Antibody Fv design against a Streptomyces nucleotide pyrophosphohydrolase

Target, a nucleotide pyrophosphohydrolase from unclassified Streptomyces (possibly a single domain): MKEVSLQALSFRAIEIRNLYNERNQREIGKPWATEDLMLGFVVDVGDLARTVMAQEGLREMKNADATLRHELADCLWSLLVIADEYRIPLHEIFPEQMDRLEKKILET

Starting Fv, numbered sequentially along each chain: VH: EVQLVESGGGLVQPGGSLRLSCAASGFTDYKPEYHWVRQAPGKGLEWVAYISVSVDHTSYADSVKGRFTISADTSKNTAYLQMNSLRAEDTAVYYCARSRGFGPSGGFGFILYWGQGTLVTVSS VL: DIQMTQSPSSLSASVGDRVTITCRASQSILSLLAWYQQKPGKAPKLLIYSASNLLSGVPSRFSGSRSGTDFTLTISSLQPEDFATYYCQQYSLFTPWTFGQGTKVEIK

Backbone model:
């Protein structure tokens, strides 16, 4: 199984955003703004929450297992493209944040 | 080209039932979300019902809760509005609509796509 | 529920007039507001989304703006085809998604 870097996933997510924005140009006349992408992420988080509740038996849903996979991927896509909008290199920032949290947790 | 076509409107007596259909074609969203919006003769627009098909989430205006049921059949690209216990004040043109979302999400957002409407008349 | 108060309910204007229609939200909806035009016997048609984004193909004489919870649709120079009823609609994160009462623009 090949490992795929977070940076490679970010480039792939950006390619998909560009394809969506080509369609957006035809349908609404402009690309998505950053706030549009953020609102899409909030929707994806809500859908993920409903799906997690279904996997835990707290609500009914058809195809909850397959939906969980798709909703997790959609949430990741949103985070990757929002980070790109602000030119934040998540592949650098995430390890740094994990190191900060570890230090805080280990403090007595 | 995207298209929404409503059907199933007609004349019905108070207390009766009617089922509206909305056939969708040309849409490429993988998370379809449908709305029903109605307009009584000479009146404004009223949002009625919503379904997010992918997560089986529905919502209704208070005026129709318990009487109307929105559903969808993804294999037929069709949404439905089952209307029970109809009242004279339910008389309206009923529009099927789809919102345009942001990102891969199809539903959250403004309504971009409207059908032409189907008339429901509730009268003795 | 979020109430949308639209004013005026009707107005009379001449071709060439500047027309302003307002909607006020009962609570914050950010910029999650759309404007629709409806002609008799026709389905509504989207003009503006996200308070100020003009849909492709809508004439540039239409514009939208936001100040807090107050939203404005402006037609800079009314044309014969603009005599119609206009509705605002909020599409905030939670239902119900409510419409303003409508504004009928009539020829003077």
């Amino acid at each position: 199984m090949k490992e795929v870097s977070l940076q490679a996933l970010s480039f792939r997510a950006i390619e998909i955003r560009n394809l969506y924005n080509e369609r957006n140009q035809r349908e609404i006349g402009k690309p998505w703004a950053t706030e549009d992408l953020m609102l899409g992420f909030v929707v994806d988080v809500g859908d993920l929450a409903r799906t997690v509740m279904a996997q835990e038996g707290l609500r009914e849903m058809k195809n909850a297992d397959a939906t969980l996979r798709h909703e997790l991927a959609d949430c990741l896509w949103s985070l990757l493209v929002i980070a790109d909008e602000y030119r934040i290199p998540l592949h650098e920032i995430f390890p740094e944040q994990m190191d900060r949290l570890e230090k805080k947790i280990l403090e007595t | 080209e995207v298209q929404l076509v409503e059907s199933g409107g007609g004349l019905v007596q108070p207390g009766g039932s009617l089922r509206l259909s909305c056939a969708a074609s040309g849409f490429t969203d993988y998370k379809p979300e449908y709305h029903w919006v109605r307009q009584a003769p000479g009146k404004g627009l009223e949002w009625v019902a919503y379904i997010s098909v992918s997560v089986d989430h529905t919502s209704y205006a208070d005026s129709v809760k318990g009487r109307f049921t929105i559903s969808a059949d993804t294999s037929k690209n069709t949404a439905y509005l089952q209307m029970n216990s109809l009242r004279a004040e339910d008389t309206a043109v009923y529009y099927c609509a789809r919102s345009r979302g942001f990102g891969p999400s199809g539903g959250f957002g403004f309504i971009l796509y409207w059908g032409q409407g189907t008339l429901v008349t509730v009268s003795s | 529920d979020i109430q949308m108060t639209q004013s005026p309910s009707s107005l009379s204007a001449s071709v060439g007039d500047r027309v302003t229609i307002t909607c006020r939200a009962s609570q914050s909806i950010l910029s999650l507001l759309a404007w629709y035009q409806q002609k008799p016997g026709k389905a509504p048609k989207l003009l503006i989304y996200s308070a100020s984004n003009l849909l492709s193909g809508v004439p540039s004489r239409f514009s939208g703006s936001r100040s807090g919870t107050d939203f404005t649709l402006t037609i800079s120079s009314l044309q014969p085809e603009d005599f119609a009823t206009y509705y605002c609609q909020q599409y905030s994160l939670f239902t119900p998604w409510t419409f303003g009462q409508g504004t009928k623009v009539e020829i003077k």

Every structure and binding outcome described here is a computational prediction, not a measurement.

Step 1. VH K31Q with VH S105Y is expected to reduce affinity. In the starting baseline, VH Lys31 in CDR-H1 forms salt bridges with target Glu71 and Asp74, while VH Ser105 in CDR-H3 lies against target Val43 and hydrogen-bonds to Asp44. The variant has no reliable pose, but lost charge pairing and crowding by the tyrosine are both plausible causes.

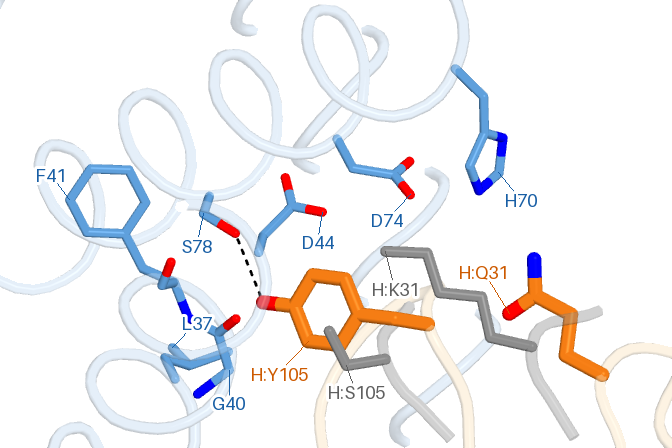
VH K31Q and S105Y near target Gly40, Asp44, His70 and Asp74, with old side chains gray, new ones orange and target residues blue. Throughout, dashed lines are the polar contacts of just the one model drawn; the text goes by what most predictions agree on, which may be fewer bonds.

Step 2. The calculation disfavors VH F102N. The CDR-H3 phenylalanine rests on target Trp32, Asp36 and Leu39, and with asparagine the Fv cannot be placed confidently. A short polar amide is probably a poor cover for this largely nonpolar patch.

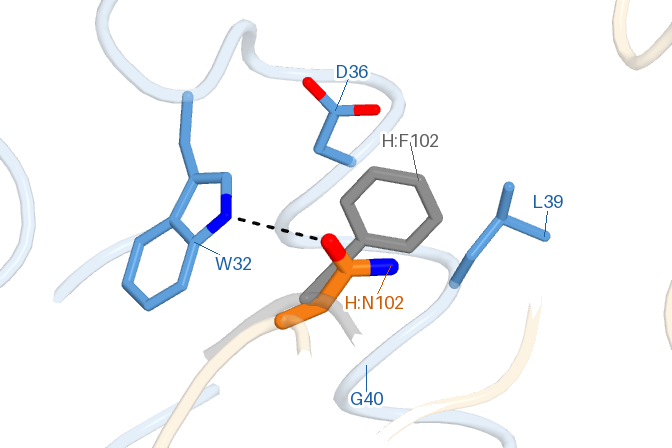
VH F102N with target Trp32, Asp36, Leu39 and Gly40.

Step 3. Pairing VH S105Y with VL L32S is expected to hurt. The tyrosine again replaces the serine that bonds to target Asp44, and VL Leu32 in CDR-L1 gives up the bulk it sets against target Leu39. No dependable pose emerges. Tyrosine at VH 105 is common to this step and step 1, which casts suspicion on it without isolating it.

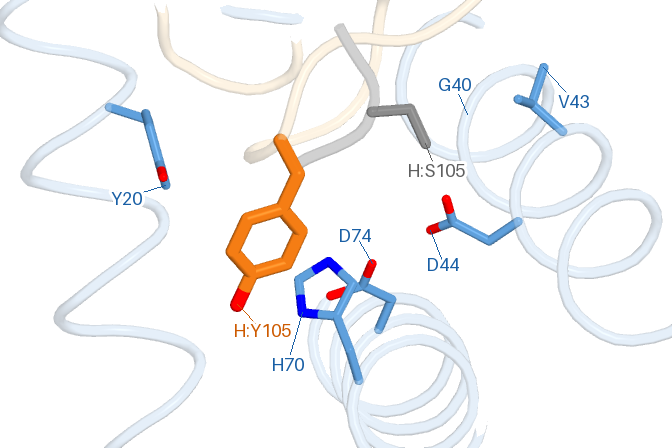
VH S105Y with target Gly40, Val43, Asp44 and Asp74.

Step 4. VH V53D, H57G and R100F together are predicted to be damaging. In CDR-H2, VH Val53 has no consistent target contact, whereas VH His57 both lies against and hydrogen-bonds to target Arg50. VH Arg100 in CDR-H3 bonds to target Asn24 and pairs with Glu27, though it sits near the like charge of Arg23. Neither glycine nor phenylalanine can supply those polar side-chain interactions, but the pose is uncertain and the loss cannot be apportioned.

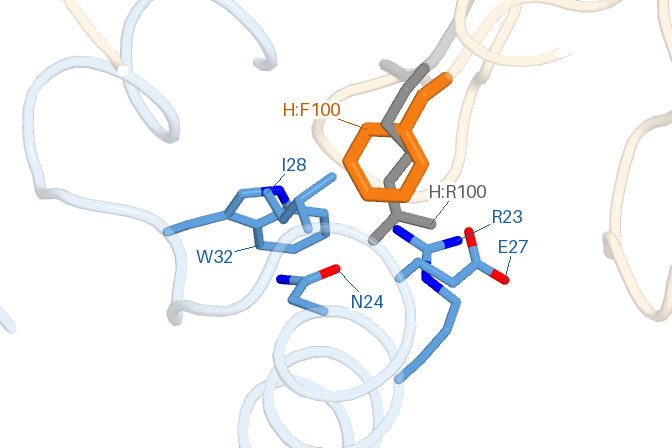
VH R100F with target Arg23, Asn24, Glu27 and Ile28.

Step 5. VH V55G is expected to reduce affinity. This CDR-H2 valine nestles against target Asp47, Arg50 and Met61, and its backbone hydrogen-bonds to Arg59. The variant's binding mode is unresolved. Glycine removes the packing surface and may also loosen the loop that presents the backbone bond.

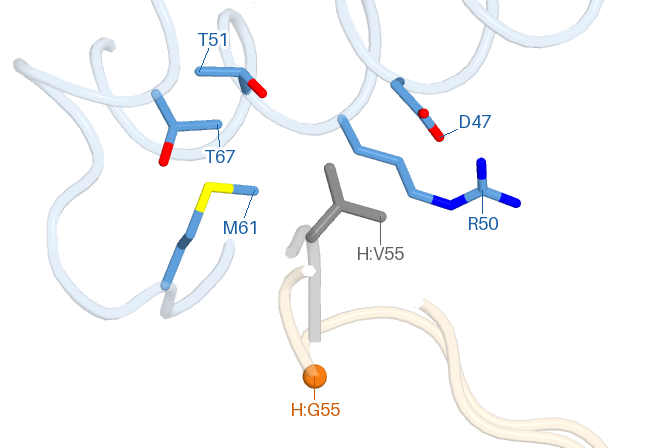
VH V55G, overlaid on the baseline pose, with target Asp47, Arg50 and Met61.

Step 6. VH T28W with VH R100Y is expected to enhance affinity, and the pair enters the baseline. VH Tyr100 keeps the hydrogen bond to target Asn24 and lays its ring against Asn24, Glu27 and Ile28. The salt bridge to target Glu27 goes, but so does the likely repulsion from Arg23. In CDR-H1, VH Trp28 only grazes target Arg23, to which the threonine was hydrogen-bonded. The contacts suggest that the tyrosine drives the gain, although it is not tested alone.

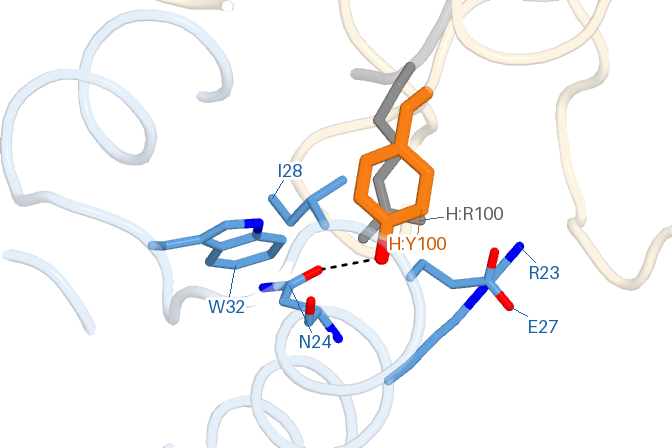
VH R100Y with target Arg23, Asn24, Glu27 and Ile28.

Step 7. The calculation strongly disfavors VH Y113L with VL L55D. In the baseline, VH Tyr113 of CDR-H3 hydrogen-bonds to target Glu27, and VL Leu55 of CDR-L2 leans on target Ile28. No trustworthy pose is found. Leucine lacks the hydroxyl, and aspartate would bring a negative charge to a nonpolar contact beside an acidic residue, so either could be responsible.

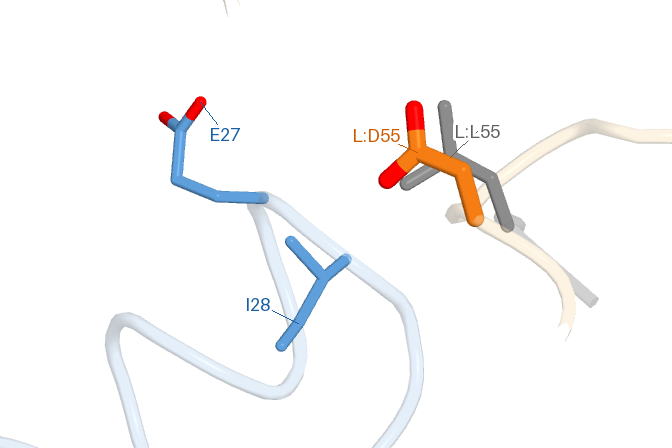
VL L55D, overlaid on the baseline pose, with target Glu27 and Ile28.

Step 8. VH V55L plus VH G103L is expected to hurt. VH Val55 fits against target Asp47 and Met61, while VH Gly103 in CDR-H3 just brushes target Tyr20, Trp32 and Trp77. Both substitutions add bulk, and the complex is no longer modelled with confidence. One or both sites may lack room, or the loop may need glycine's backbone freedom.

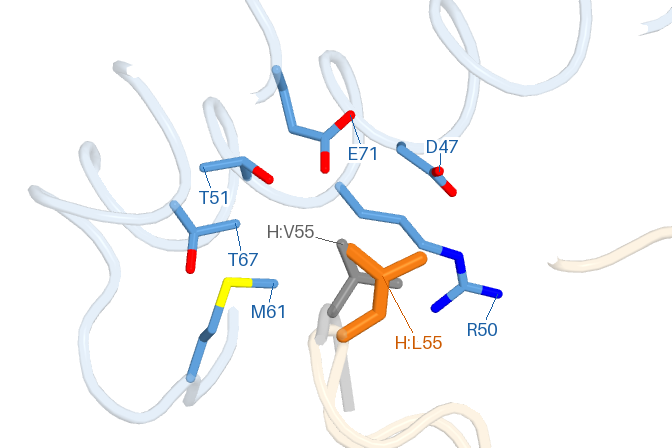
VH V55L with target Asp47, Arg50, Thr51 and Met61.

Step 9. VH F102M, VH P104G and VL W97P are predicted to be advantageous together, and all are carried forward. VH Met102 stays on target Trp32 but lacks the phenylalanine's contact with Asp36. VH Gly104 only skims target Tyr20, Asp74 and Trp77, where the proline packed. VL position 97, in CDR-L3, makes no stable target contact before or after. Elsewhere, VH Trp28 now reaches target Tyr20 and VL Phe94 reaches target Val42. The substituted residues' own contacts do not explain the gain; more flexible CDR-H3 residues may let the Fv settle differently.

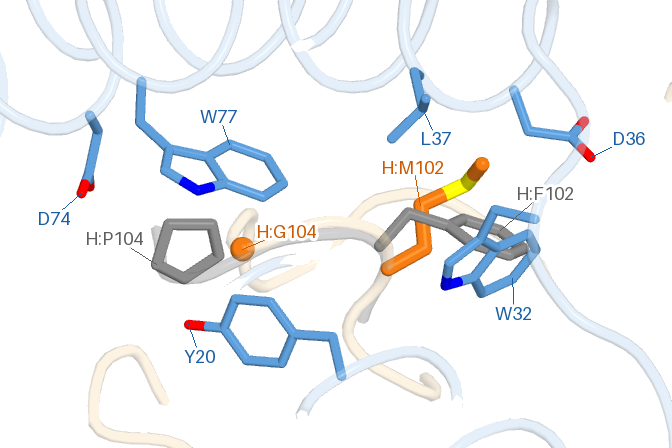
VH F102M and P104G with target Tyr20, Trp32, Asp36, Asp74 and Trp77.

Step 10. VH W28K with VH K31M is expected to reduce affinity sharply. In this baseline, VH Trp28 covers target Tyr20 and Arg23, and VH Lys31 forms salt bridges with target Asp44, Asp47, Glu71 and Asp74. The variant's pose is unreliable. Methionine would leave that acidic cluster without its countercharge, while the new lysine would approach the positive target Arg23.

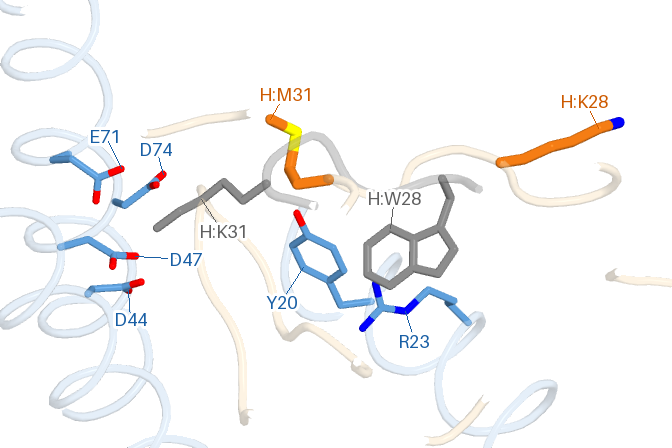
VH W28K and K31M with target Tyr20, Arg23, Asp44, Asp47, Glu71 and Asp74.

Step 11. Combining VH V55Y and VH G104W is predicted to be highly damaging. Large rings replace the compact valine against target Asp47, Arg50 and Met61 and the glycine near target Tyr20, Asp74 and Trp77. No credible binding mode results. Crowding at either site is a reasonable inference.

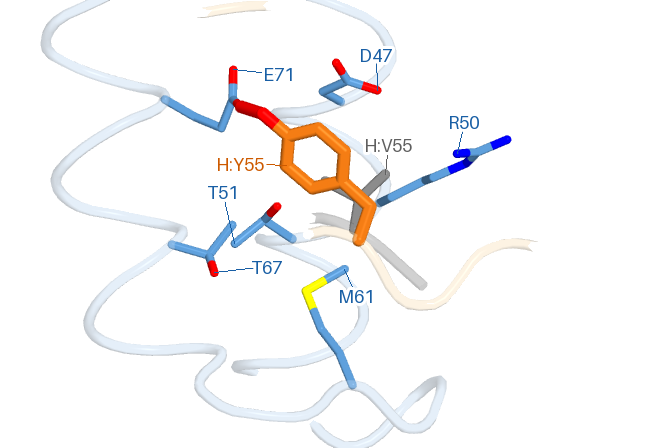
VH V55Y with target Asp47, Arg50, Thr51 and Met61.

Step 12. VH D56F with the reversion VH M102F is disfavored by the calculation. In CDR-H2, VH Phe56 keeps its backbone bond to target Arg59 and packs against Met61 and Lys62, but loses the aspartate's salt bridge and backbone-directed hydrogen bond to target Lys62. VH Phe102 regains target Asp36 alongside Trp32, while VH Phe110 leaves target Ile28. The added packing appears not to repay these losses, though the substitutions cannot be judged separately.

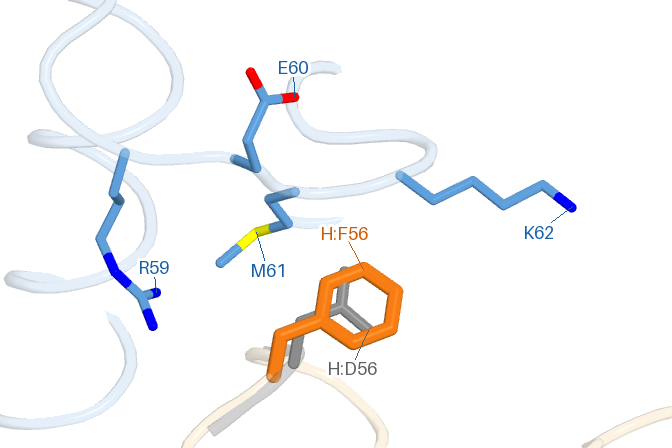
VH D56F with target Arg59, Met61 and Lys62.

Step 13. VH V55R, VL Y49V and VL L54E are expected to hurt badly as a set. The arginine would put a long, positive side chain beside target Arg50. The framework residue VL Tyr49 rests on target Ile28, which a valine might not reach, and VL Leu54 in CDR-L2, only lightly touching that isoleucine, becomes charged. Without a convincing pose, these explanations remain conjecture.

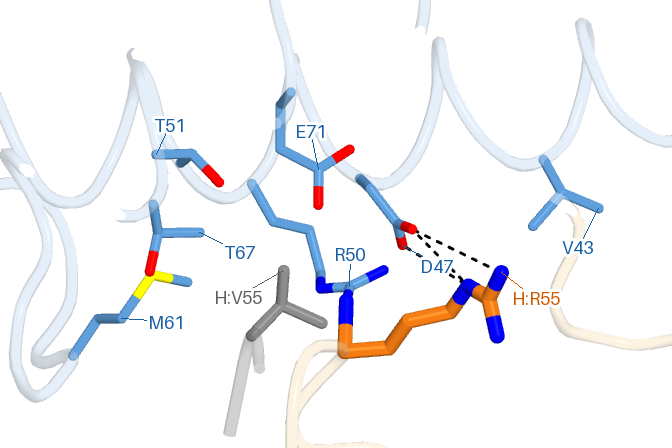
VH V55R with target Asp47, Arg50, Met61 and Glu71.

Step 14. The calculation heavily disfavors VH K31H with VH L112V, and cannot place the variant reliably. Histidine is shorter than lysine and mostly neutral, so it is a poor partner for target Asp44, Asp47, Glu71 and Asp74. VH Leu112 in CDR-H3 has only a glancing contact with target Ile28. Lost charge is the likelier cause, consistent with glutamine and methionine at VH 31, although each is accompanied by another substitution.

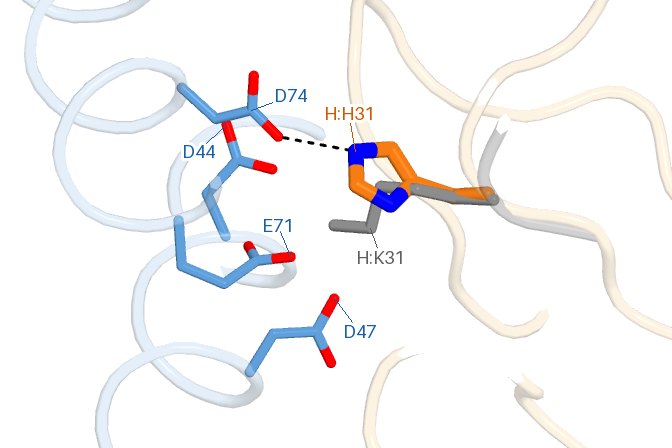
VH K31H with target Asp44, Asp47, Glu71 and Asp74.

Step 15. VL S56T is expected to help and joins the baseline. The CDR-L2 serine makes a backbone-to-backbone hydrogen bond with target Ile28; the threonine instead bonds to the backbone of target Gly29. VL Tyr49 also gains a bond to the backbone of target Ile28. The branched side chain may seat CDR-L2 better against this target loop.

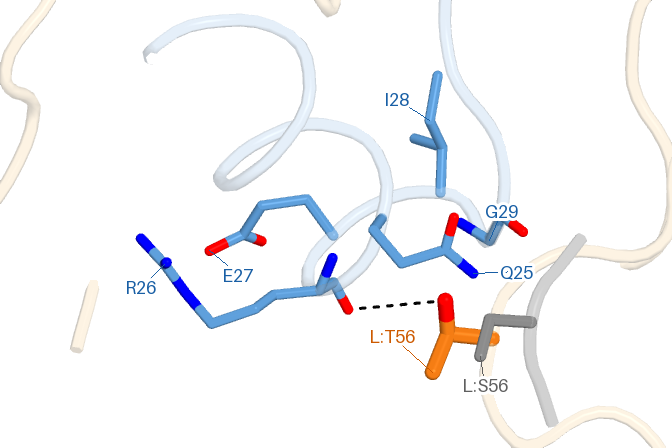
VL S56T with target Glu27, Ile28 and Gly29.

Step 16. VL S31R with VL Y49F is expected to enhance affinity, and both are retained. Where the CDR-L1 serine has no lasting contact, VL Arg31 lies along target Glu35 and forms salt bridges with Glu35 and Asp36, a natural match for this acidic stretch of helix. VL Phe49 still packs against target Ile28 but cannot make the tyrosine's hydrogen bond.

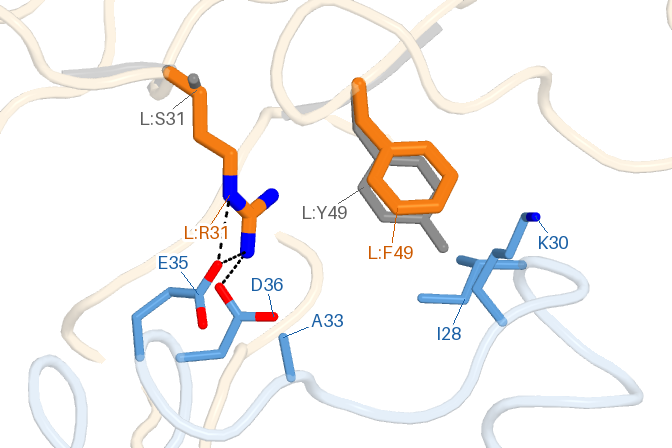
VL S31R and Y49F with target Ile28, Lys30, Glu35 and Asp36.

Step 17. The reversion VL F49Y is predicted to be damaging, so phenylalanine stays. The hydrogen bond to the backbone of target Ile28 returns, and VH Tyr100 gains packing on target Asn24. However, VH Met102 loses target Asp36 and VL Leu93 loses target Val43. This isolates a preference for phenylalanine in this baseline, perhaps because satisfying the hydroxyl shifts the Fv away from better packing.

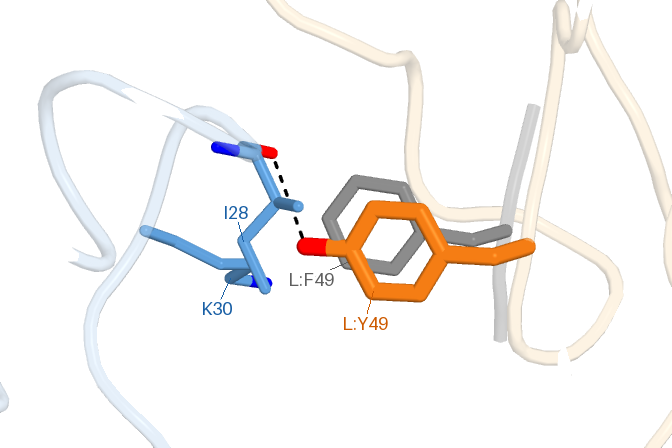
VL F49Y with target Ile28 and Lys30.

Step 18. VH Y30F with VL R31W is predicted to be tolerated, with essentially no change, and is not adopted. VH Phe30 in CDR-H1 loses the tyrosine's hydrogen bond to target Asp74. VL Trp31 trades the salt bridges for packing on target Glu35 and Leu39, and VH Phe108 gains target Val43. New nonpolar contact may offset the lost polar bonds.

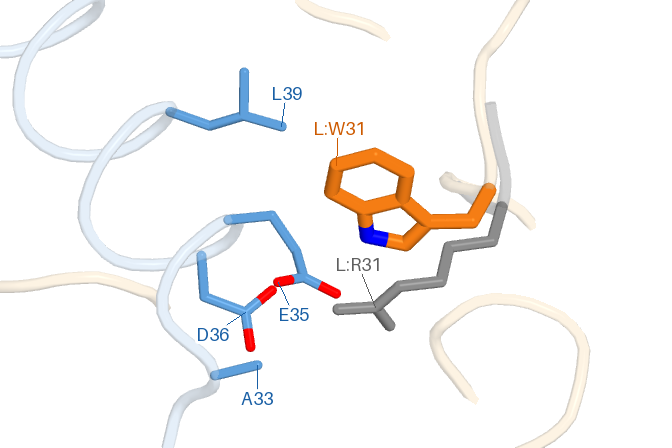
VL R31W with target Glu35, Asp36 and Leu39.

The best design is the baseline from step 16, carrying VH T28W, R100Y, F102M and P104G and VL S31R, Y49F, S56T and W97P. The calculation favors it strongly over the start, with moderate confidence in the modelled interface.

Final Fv: VH: EVQLVESGGGLVQPGGSLRLSCAASGFWDYKPEYHWVRQAPGKGLEWVAYISVSVDHTSYADSVKGRFTISADTSKNTAYLQMNSLRAEDTAVYYCARSYGMGGSGGFGFILYWGQGTLVTVSS VL: DIQMTQSPSSLSASVGDRVTITCRASQSILRLLAWYQQKPGKAPKLLIFSASNLLTGVPSRFSGSRSGTDFTLTISSLQPEDFATYYCQQYSLFTPPTFGQGTKVEIK

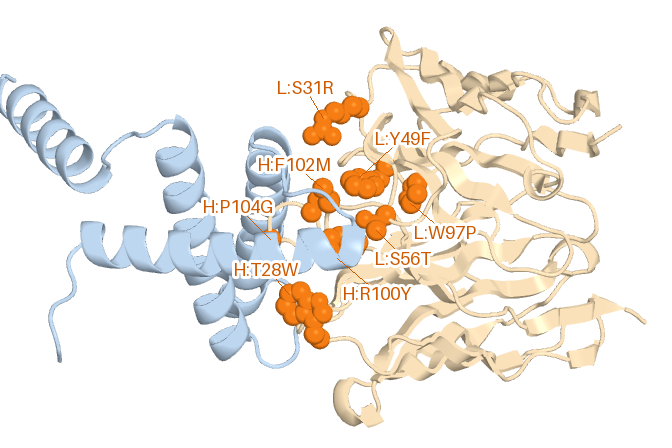
The final complex, with the target pale blue, the Fv pale orange and side chains that differ from the start as orange spheres.

Against this target, the predictions favor a positive charge at VH 31, where lysine meets target Asp44, Asp47, Glu71 and Asp74, with a small polar serine at VH 105 also bonding to Asp44. Facing target Arg50, Arg59, Met61 and Lys62, they favor keeping VH Val55, Asp56 and His57. Around target Ile28, they favor aromatic and aliphatic packing from VH Tyr100, VH Phe110, VL Phe49 and VL Leu55, with VL Thr56 bonding to the adjoining backbone. VH 102 suits a sizeable nonpolar side chain against target Trp32, while VL Leu32 and Leu93 meet the nonpolar helix face around target Leu39. At VL 31, arginine complements target Glu35 and Asp36, though tryptophan may serve comparably.

The predictions disfavor asparagine at VH 102, glycine at VH 55 and tyrosine at VL 49. On the weaker evidence of combined substitutions, they also argue against neutralizing VH Lys31, enlarging VH Val55, adding bulk at VH 103 to 105, or placing positive charge near target Arg23 or negative charge near target Ile28.